Interviewer: The target is a bacterial biofilm growth-associated repressor: MIETESAAEMLKAFSHPTRLSILQELLAGPKCVTDLEELLPVRQANLSQHLCVLRNANLVDFAQEGALRCYYLARPRLVGDMLKLLGREEPVIKRSPAQLKADKQRLEKARQRQAGSNSQTQHSPCKSSST

The starting design is an antibody Fv, numbered sequentially along each chain: VH: QVQLQESGPGLVKPSQTLSLSCTVSGGSIDDYGYNWSWIRQYPGKGLEWIGYIVPNVKTRYNPSLKSRITISQHTSENQFSLKLNSVTVADTAVYYCARLSFMESLTSYFDIWGQGTMVTVSS VL: QSVLTQPPSASGSPGQSVTISCTGTSSDVRYFYGVSWYQHHPGKAPKLIISEVSKRPSGVPDRFSGSKSGNTASLTVSGLQAEDEAEYYCSSDISGEIPVFGGGTKLTVL

Computed backbone of the complex, before any changes:
């Protein structure tokens, strides 16, 4: 069971194309700010702001390398697993109204067979759909 | 202790595809902090980096070879592979796989190498 | 063609010291934030001997040392032994992304 509020805050740090690109580059190894500026189509001021967001979320940190800050992943397993999941190809499941009706009828018949064995069972199978 | 071993044919005909595998033992190809690389050495020449795979993320290739290279991860076999298309005699070399480490450093370096496999491109 | 320049050869007598240089072909000092050095004996795999300019991996004799000044890194082999006869390569990267090797130095022990 995840803690939904803390997970949502973590997901906010991932929720930007530039920050996802930064994390992908750092999965290949540490990079100084000038390296990231060459690899990514982003202005230096915006890059600094994104790195700050990632650092405040404890996803990246830096050390000095000569005159430059060089960034590395502070939580490389977390970042790697997240990006692996986001890249996973999975088909979107669709069901027709006829398939849903057939499935509902099968569930009702299964309940009737269970009730015929002199057992009482109550199910609350559906709730109202989203808005 | 992590070890790397190259395997594949030692002789390839011109215009064909060179295919090599690197088997990782004593560790997992999915371990973070490492990228998995191919490097070659021409007869009587120096080392040339071919490319590496960032596990589950992307590949990077030497720009001079990029159009001909495919590096792939085969996690269930704990292997990664090199395919080099349209080979010529100029691709005759010893081919090494190597682990590119950044686990304990702000920069990367090749800390573990395979023994190398000689590939000759000849009719 | 390499962006890291090494002398093609170097030599020394047993017990002496030899220094091999590795120079960036531009003024971009970025090449020297993390220079590594590899020893390559014919017929064997290359072996890491120096990482991060000056760090020695476990099992590498302390007679191997590394340093840098400006855009030049140096490998020093002190107390030369016959087994030190090999090819030596420096390496760094472009933009933290593209590894590059120097052209190599053939060290001969006289």
């Amino acid at each position: 069971m995840i803690e939904t509020e803390s997970a949502a805050e973590m997901l906010k740090a991932f929720s930007h194309p530039t920050r996802l690109s930064i994390l992908q580059e750092l999965l290949a190894g540490p990079k100084c700010v000038t390296d990231l500026e060459e690899l990514l189509p982003v202005r230096q001021a915006n890059l600094s702001q994104h790195l700050c967001v990632l650092r405040n979320a404890n996803l990246v940190d830096f050390a000095q390398e000569g005159a430059l800050r060089c960034y590395y992943l502070a939580r490389p397993r977390l970042v790697g697993d997240m990006l692996k999941l986001l890249g996973r190809e999975e088909p979107v499941i669709k069901r027709s109204p006829a398939q849903l009706k057939a499935d509902k009828q099968r569930l009702e018949k299964a309940r009737q067979r269970q009730a015929g064995s002199n057992s009482q069972t109550q199910h609350s199978p559906c709730k109202s759909s989203s808005t | 202790q992590v070890q790397l071993q190259e395997s594949g044919p030692g002789l390839v005909k011109p215009s064909q595809t060179l295919s090599l595998s690197c088997t990782v033992s004593g560790g997992s190809i999915d371990d973070y902090g490492y990228n998995w690389s191919w490097i070659r050495q021409y007869p009587g020449k120096g080392l040339e980096w071919i490319g590496y795979i960032v596990p589950n993320v992307k590949t990077r290739y030497n720009p001079s070879l990029k159009s001909r290279i495919t590096i792939s991860q085969h996690t269930s076999e704990n292997q990664f592979s090199l395919k080099l298309n349209s080979v010529t005699v100029a691709d005759t070399a010893v081919y090494y796989c190597a682990r590119l480490s950044f686990m304990e450093s702000l920069t990367s370096y090749f800390d573990i190498w395979g023994q190398g496999t000689m590939v000759t491109v000849s009719s | 063609q390499s962006v890291l320049t090494q002398p093609p050869s170097a030599s020394g007598s047993p017990g002496q010291s030899v220094t091999i240089s590795c120079t960036g072909t531009s003024s971009d000092v970025r090449y020297f934030y993390g220079v590594s050095w590899y020893q390559h004996h014919p017929g064997k795999a290359p072996k890491l001997i120096i990482s991060e300019v000056s760090k020695r991996p476990s099992g590498v004799p302390d007679r191997f040392s590394g340093s840098k000044s400006g855009n030049t890194a140096s490998l020093t082999v002190s107390g030369l032994q016959a087994e030190d006869e090999a090819e030596y390569y420096c390496s760094s990267d472009i933009s933290g992304e593209i590894p590059v090797f120097g052209g190599g130095t053939k060290l001969t022990v006289l």

How does it sit?

Designer: Every structure and binding outcome here is computed, with no experiment behind it. The heavy chain covers a target helix end and the following loop, from Q24 to P30, with heavy K58 and R60 forming salt bridges to target E25. The light chain lies alongside, against target K31, C32, E38, L39 and E65.

Interviewer: What does heavy L106D do in CDR-H3?

Designer: It is predicted to impair binding severely. Leucine rests against target A63 and Y72, whereas the aspartate variant cannot be placed reliably. Burying a charge there is probably costly. The starting design remains the incumbent, our best so far.

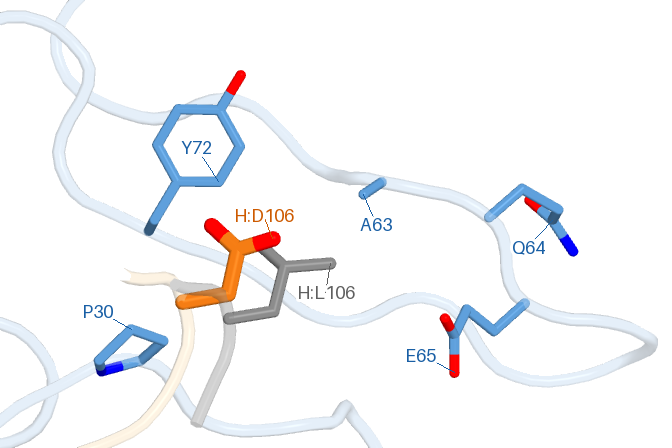
Heavy L106D near target A63 and Y72, with the old side chain gray, the new one orange and target residues blue. In every panel, a dashed line is a polar contact in that particular model; some don't hold up in repeat predictions, and the text doesn't count them.

Interviewer: And heavy N35R, in CDR-H1?

Designer: This variant is predicted to bind more tightly and becomes the incumbent. Arginine keeps asparagine's hydrogen bond to the target A28 backbone, though it brings positive charge near target K31. Heavy K58 gains packing against target A28, and light E97 against target K31, which may outweigh the repulsion.

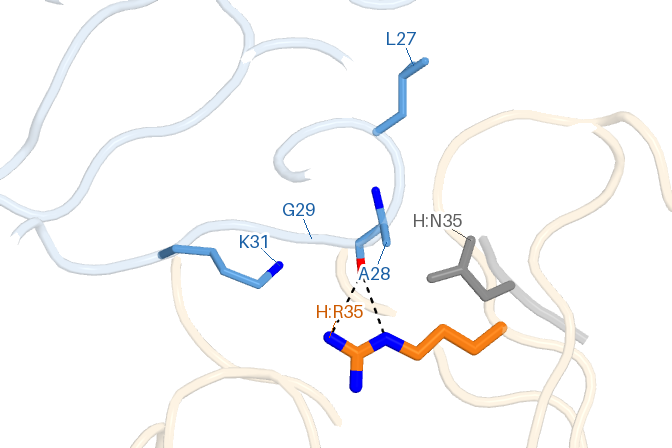
Heavy N35R with target A28 and K31.

Interviewer: What about heavy D30Q in the same loop?

Designer: Predicted binding is essentially unchanged, so the incumbent stays. Aspartate only grazes target K84 and glutamine finds no lasting contact, so there seems little to lose.

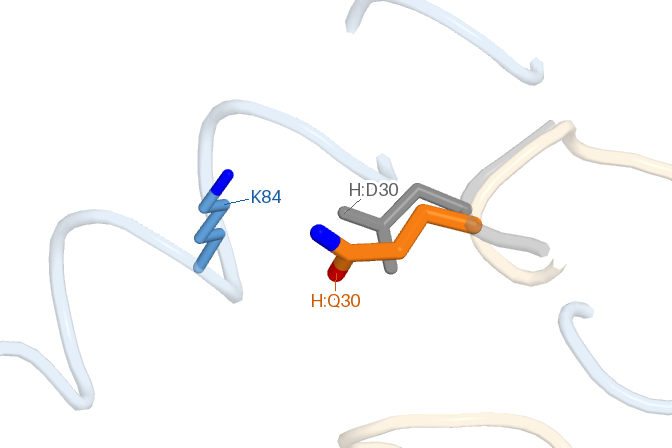
Heavy D30Q with target K84.

Interviewer: How does light E97D fare in CDR-L3?

Designer: It is computed to be neutral and is not kept. The shorter acid stays against target L39 and near the like-charged E25, but gives up its packing and salt bridge with target K31. Light Y33 also loses a hydrogen bond. Gains elsewhere, including a salt bridge from heavy R60 to target E25, may compensate.

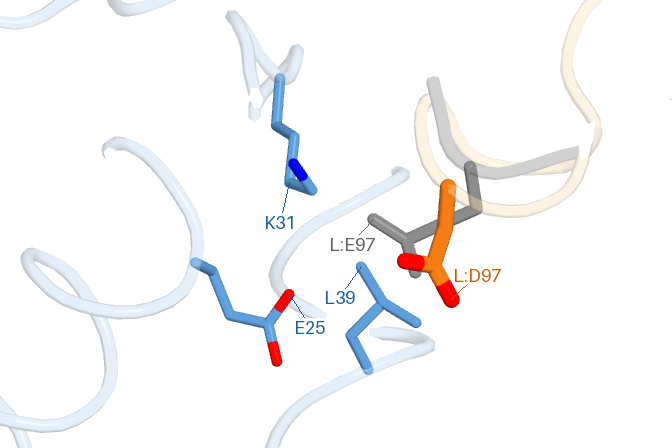
Light E97D with target E25, K31 and L39.

Interviewer: And heavy K58Y, in CDR-H2?

Designer: The variant is predicted to bind far more weakly. Tyrosine still touches target A28 but cannot replace lysine's salt bridge to target E25, which suggests the charge matters. Light Y33 also loses its hold on target C32 and D35.

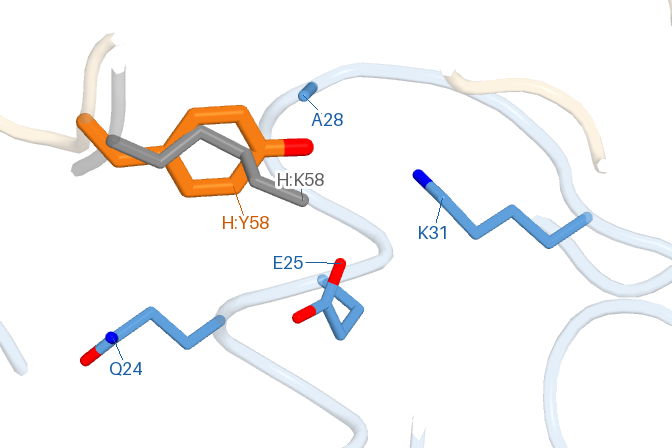
Heavy K58Y with target E25 and A28.

Interviewer: What happens with light Y33F, in CDR-L1?

Designer: Predicted binding hardly moves, and tyrosine stays. It lies against target K31, C32 and D35, hydrogen bonding to D35 and the C32 backbone. Phenylalanine, lacking the hydroxyl, settles against target E65 and C70 instead, apparently an even trade.

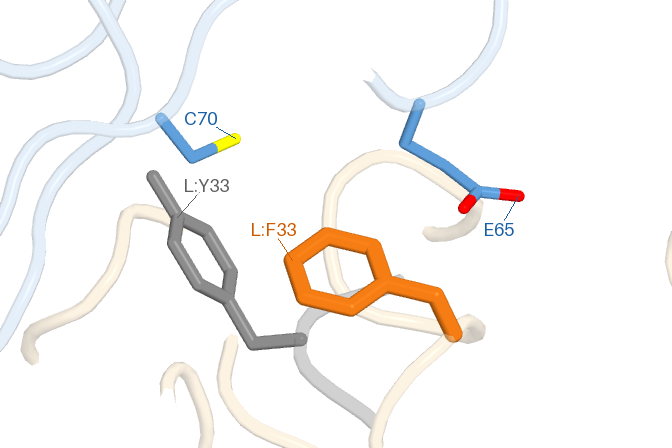
Light Y33F with target E65 and C70, the old binder overlaid on the new pose.

Interviewer: What about light E97W?

Designer: That is computed to be strongly unfavorable. Tryptophan lies against target K31, D35 and L39, but the salt bridge to K31 goes, as do contacts made by heavy K58 and light Y33. Since aspartate loses that bridge without a net penalty, the ring's bulk may be part of the problem.

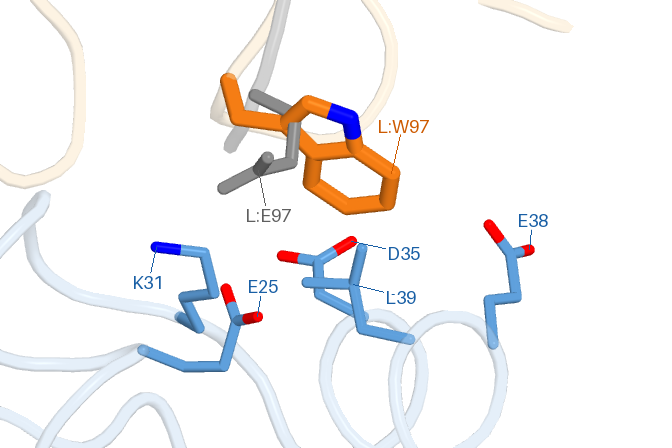
Light E97W with target K31, D35 and L39.

Interviewer: And heavy D30E?

Designer: It is predicted to leave binding about the same. The longer acid turns a glancing contact with target K84 into a salt bridge, but pairing charges may barely repay the cost of shedding their water. Aspartate stays.

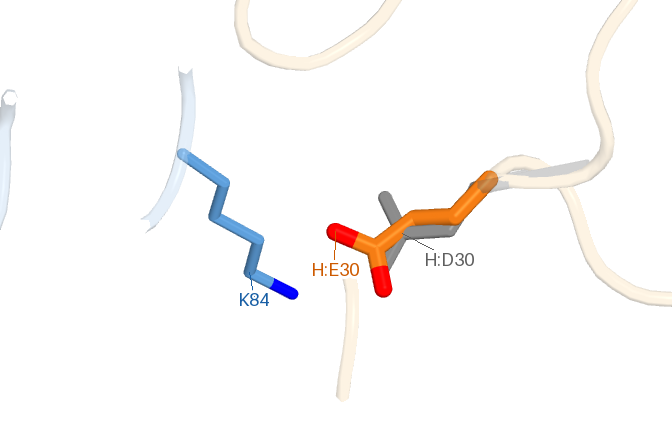
Heavy D30E with target K84.

Interviewer: How does heavy V54W do in CDR-H2?

Designer: It is predicted to impair binding greatly. Valine sits against target A28, and no dependable pose emerges with tryptophan. The space beside the helix is probably too tight for the ring.

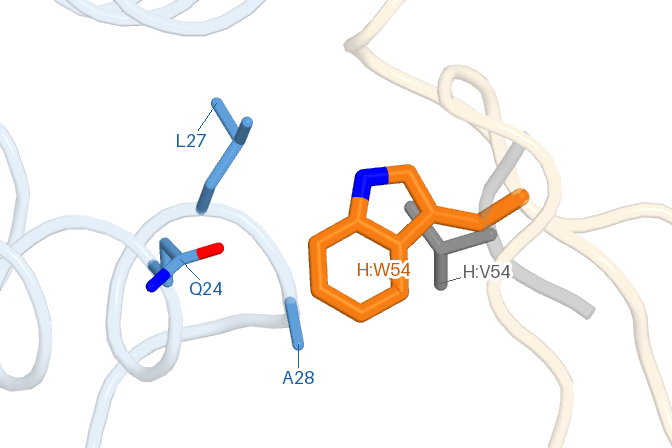
Heavy V54W with target Q24, L27 and A28.

Interviewer: What does heavy R35S do?

Designer: This variant is predicted to bind much more weakly. Serine escapes the repulsion from target K31 but loses the hydrogen bond to the target A28 backbone, and light Y33 lets go of target C32 and D35. Both asparagine and arginine reach A28, so serine is probably too short.

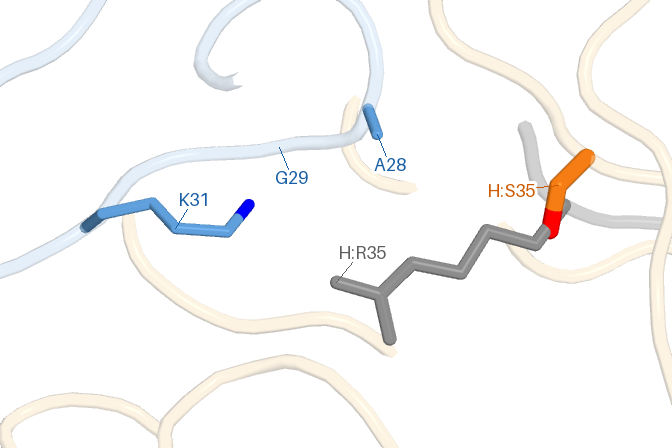
Heavy R35S with target A28, G29 and K31.

Interviewer: And heavy F102M, in CDR-H3?

Designer: The substitution is computed to be highly unfavorable. Phenylalanine spans target A28, G29 and P30, while methionine misses P30. Heavy Y32 also shifts from target P76 to G80. A flat ring seems to cover this turn better than a flexible chain.

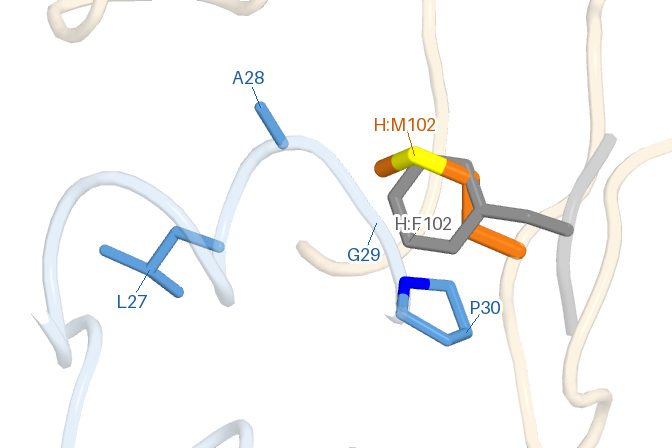
Heavy F102M with target A28, G29 and P30.

Interviewer: What about heavy P55M, in CDR-H2?

Designer: It is predicted to improve binding, and joins heavy R35 in the incumbent. Proline has no persistent target contact, whereas methionine reaches the hydrophobic target L27. Heavy D30 gains a salt bridge and a backbone hydrogen bond with target R77, and heavy Y52 meets target A28. Both the added packing and a less constrained loop could contribute.

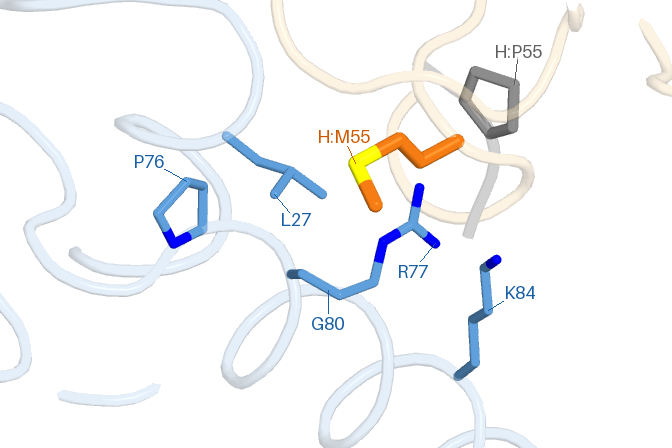
Heavy P55M with target L27, R77 and K84, the old binder overlaid on the new pose.

Interviewer: How does light E97D fare on this incumbent?

Designer: Here it is computed to be favorable, and it is carried forward. Aspartate now keeps glutamate's salt bridge to target K31 and its packing against K31 and L39, still near target E25. Heavy K58 loses contact with target A28, and light G96 its backbone hydrogen bond to target K31. These contacts don't explain the gain, but the substitution's effect evidently depends on its background.

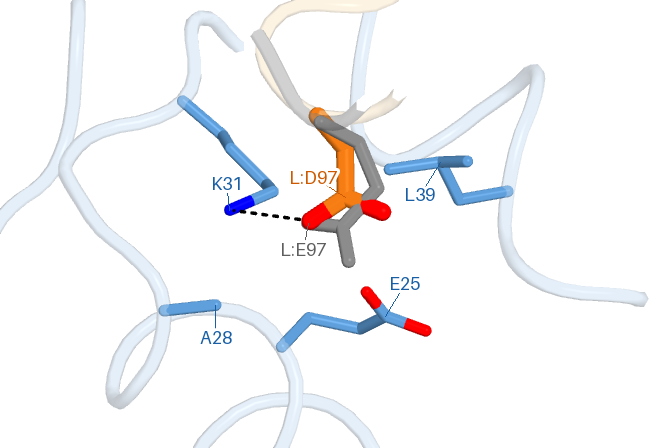
Light E97D with target E25, A28, K31 and L39.

Interviewer: And heavy Y52M, in CDR-H2?

Designer: The variant is predicted to bind far more weakly. Tyrosine rests against target A28, which methionine only brushes, and heavy D30 loses both links to target R77. The ring may help hold the heavy chain in position.

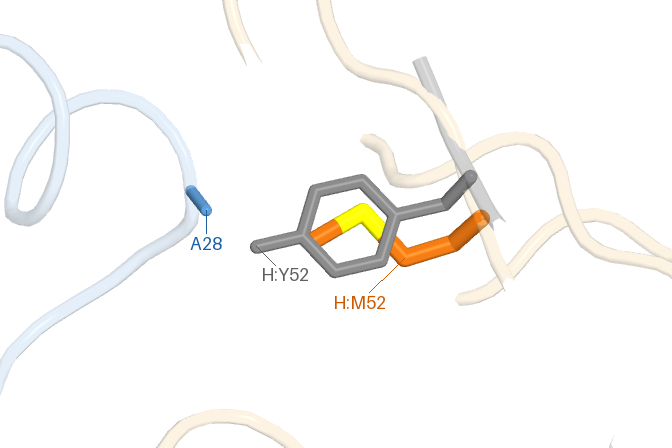
Heavy Y52M with target A28.

Interviewer: What does light G96W do in CDR-L3?

Designer: It is predicted to impair binding. Glycine skims target P30, K31 and D35, while tryptophan presses against target D35, E38 and L39 and hydrogen bonds to E38. However, heavy D30 loses its salt bridge to target R77, and heavy L106 leaves target E65. Accommodating the ring may displace the wider interface.

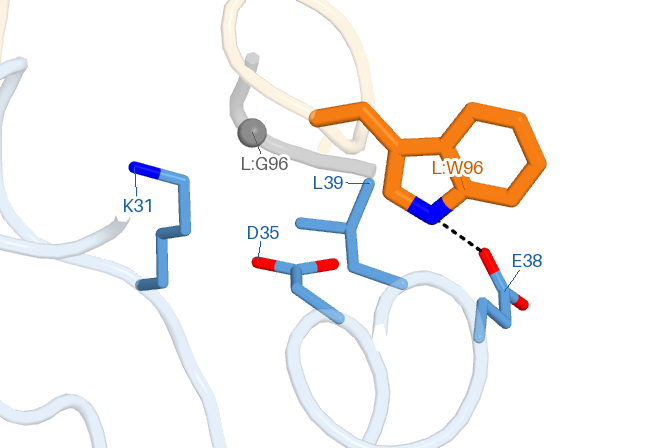
Light G96W with target D35, E38 and L39.

Interviewer: And light R30K, in CDR-L1?

Designer: It is computed to make little difference, so arginine stays. Either residue forms a salt bridge with target D35, suggesting that a positive charge with enough reach suffices.

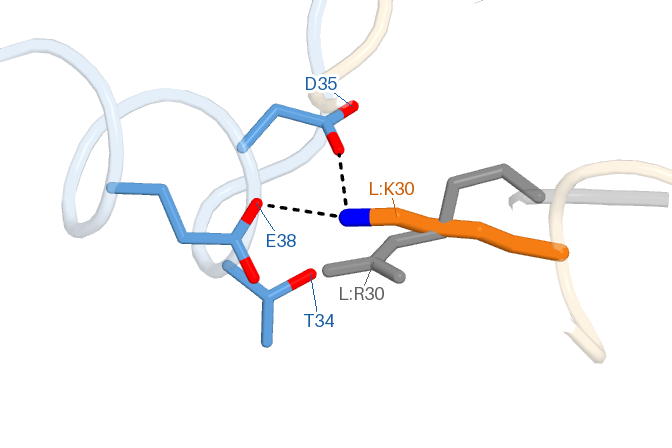
Light R30K with target T34, D35 and E38.

Interviewer: Which design is best overall?

Designer: The one carrying heavy N35R, heavy P55M and light E97D, which is predicted to bind far more tightly than the start, with a confidently modelled interface: VH: QVQLQESGPGLVKPSQTLSLSCTVSGGSIDDYGYRWSWIRQYPGKGLEWIGYIVMNVKTRYNPSLKSRITISQHTSENQFSLKLNSVTVADTAVYYCARLSFMESLTSYFDIWGQGTMVTVSS VL: QSVLTQPPSASGSPGQSVTISCTGTSSDVRYFYGVSWYQHHPGKAPKLIISEVSKRPSGVPDRFSGSKSGNTASLTVSGLQAEDEAEYYCSSDISGDIPVFGGGTKLTVL

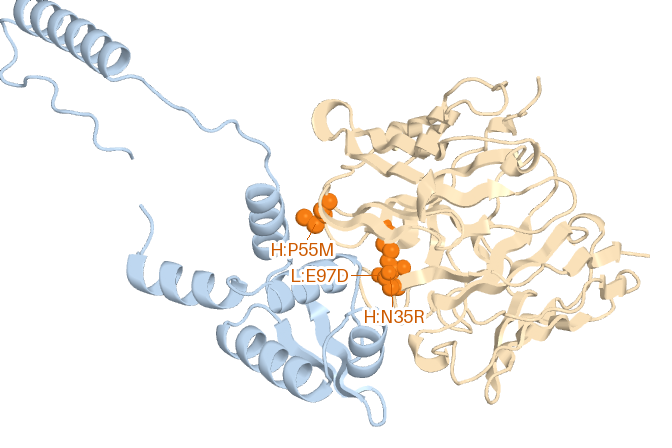
The whole final complex, with the target pale blue, the binder pale orange and side chains that differ from the start as orange spheres.

Interviewer: What does this target want from a binder?

Designer: The predictions favor close packing around target L27 to P30, using aromatic rings at heavy 52 and 102, compact valine at heavy 54 and methionine at heavy 55. Heavy 35 should reach the target A28 backbone, with arginine the best of those tried, and heavy 106 favors leucine over an acid.

Around that core, they favor matched charges: heavy K58 against target E25, and a short acid at light 97 against target K31. Light 30 accepts arginine or lysine, and light 33 tyrosine or phenylalanine. Heavy 30 tolerates glutamine or glutamate, though both are tested before it engages target R77.

They argue against tryptophan at heavy 54, light 96 or light 97, and against swapping the core rings for methionine. An added contact is worth having in these models only if the rest of the interface can accommodate it.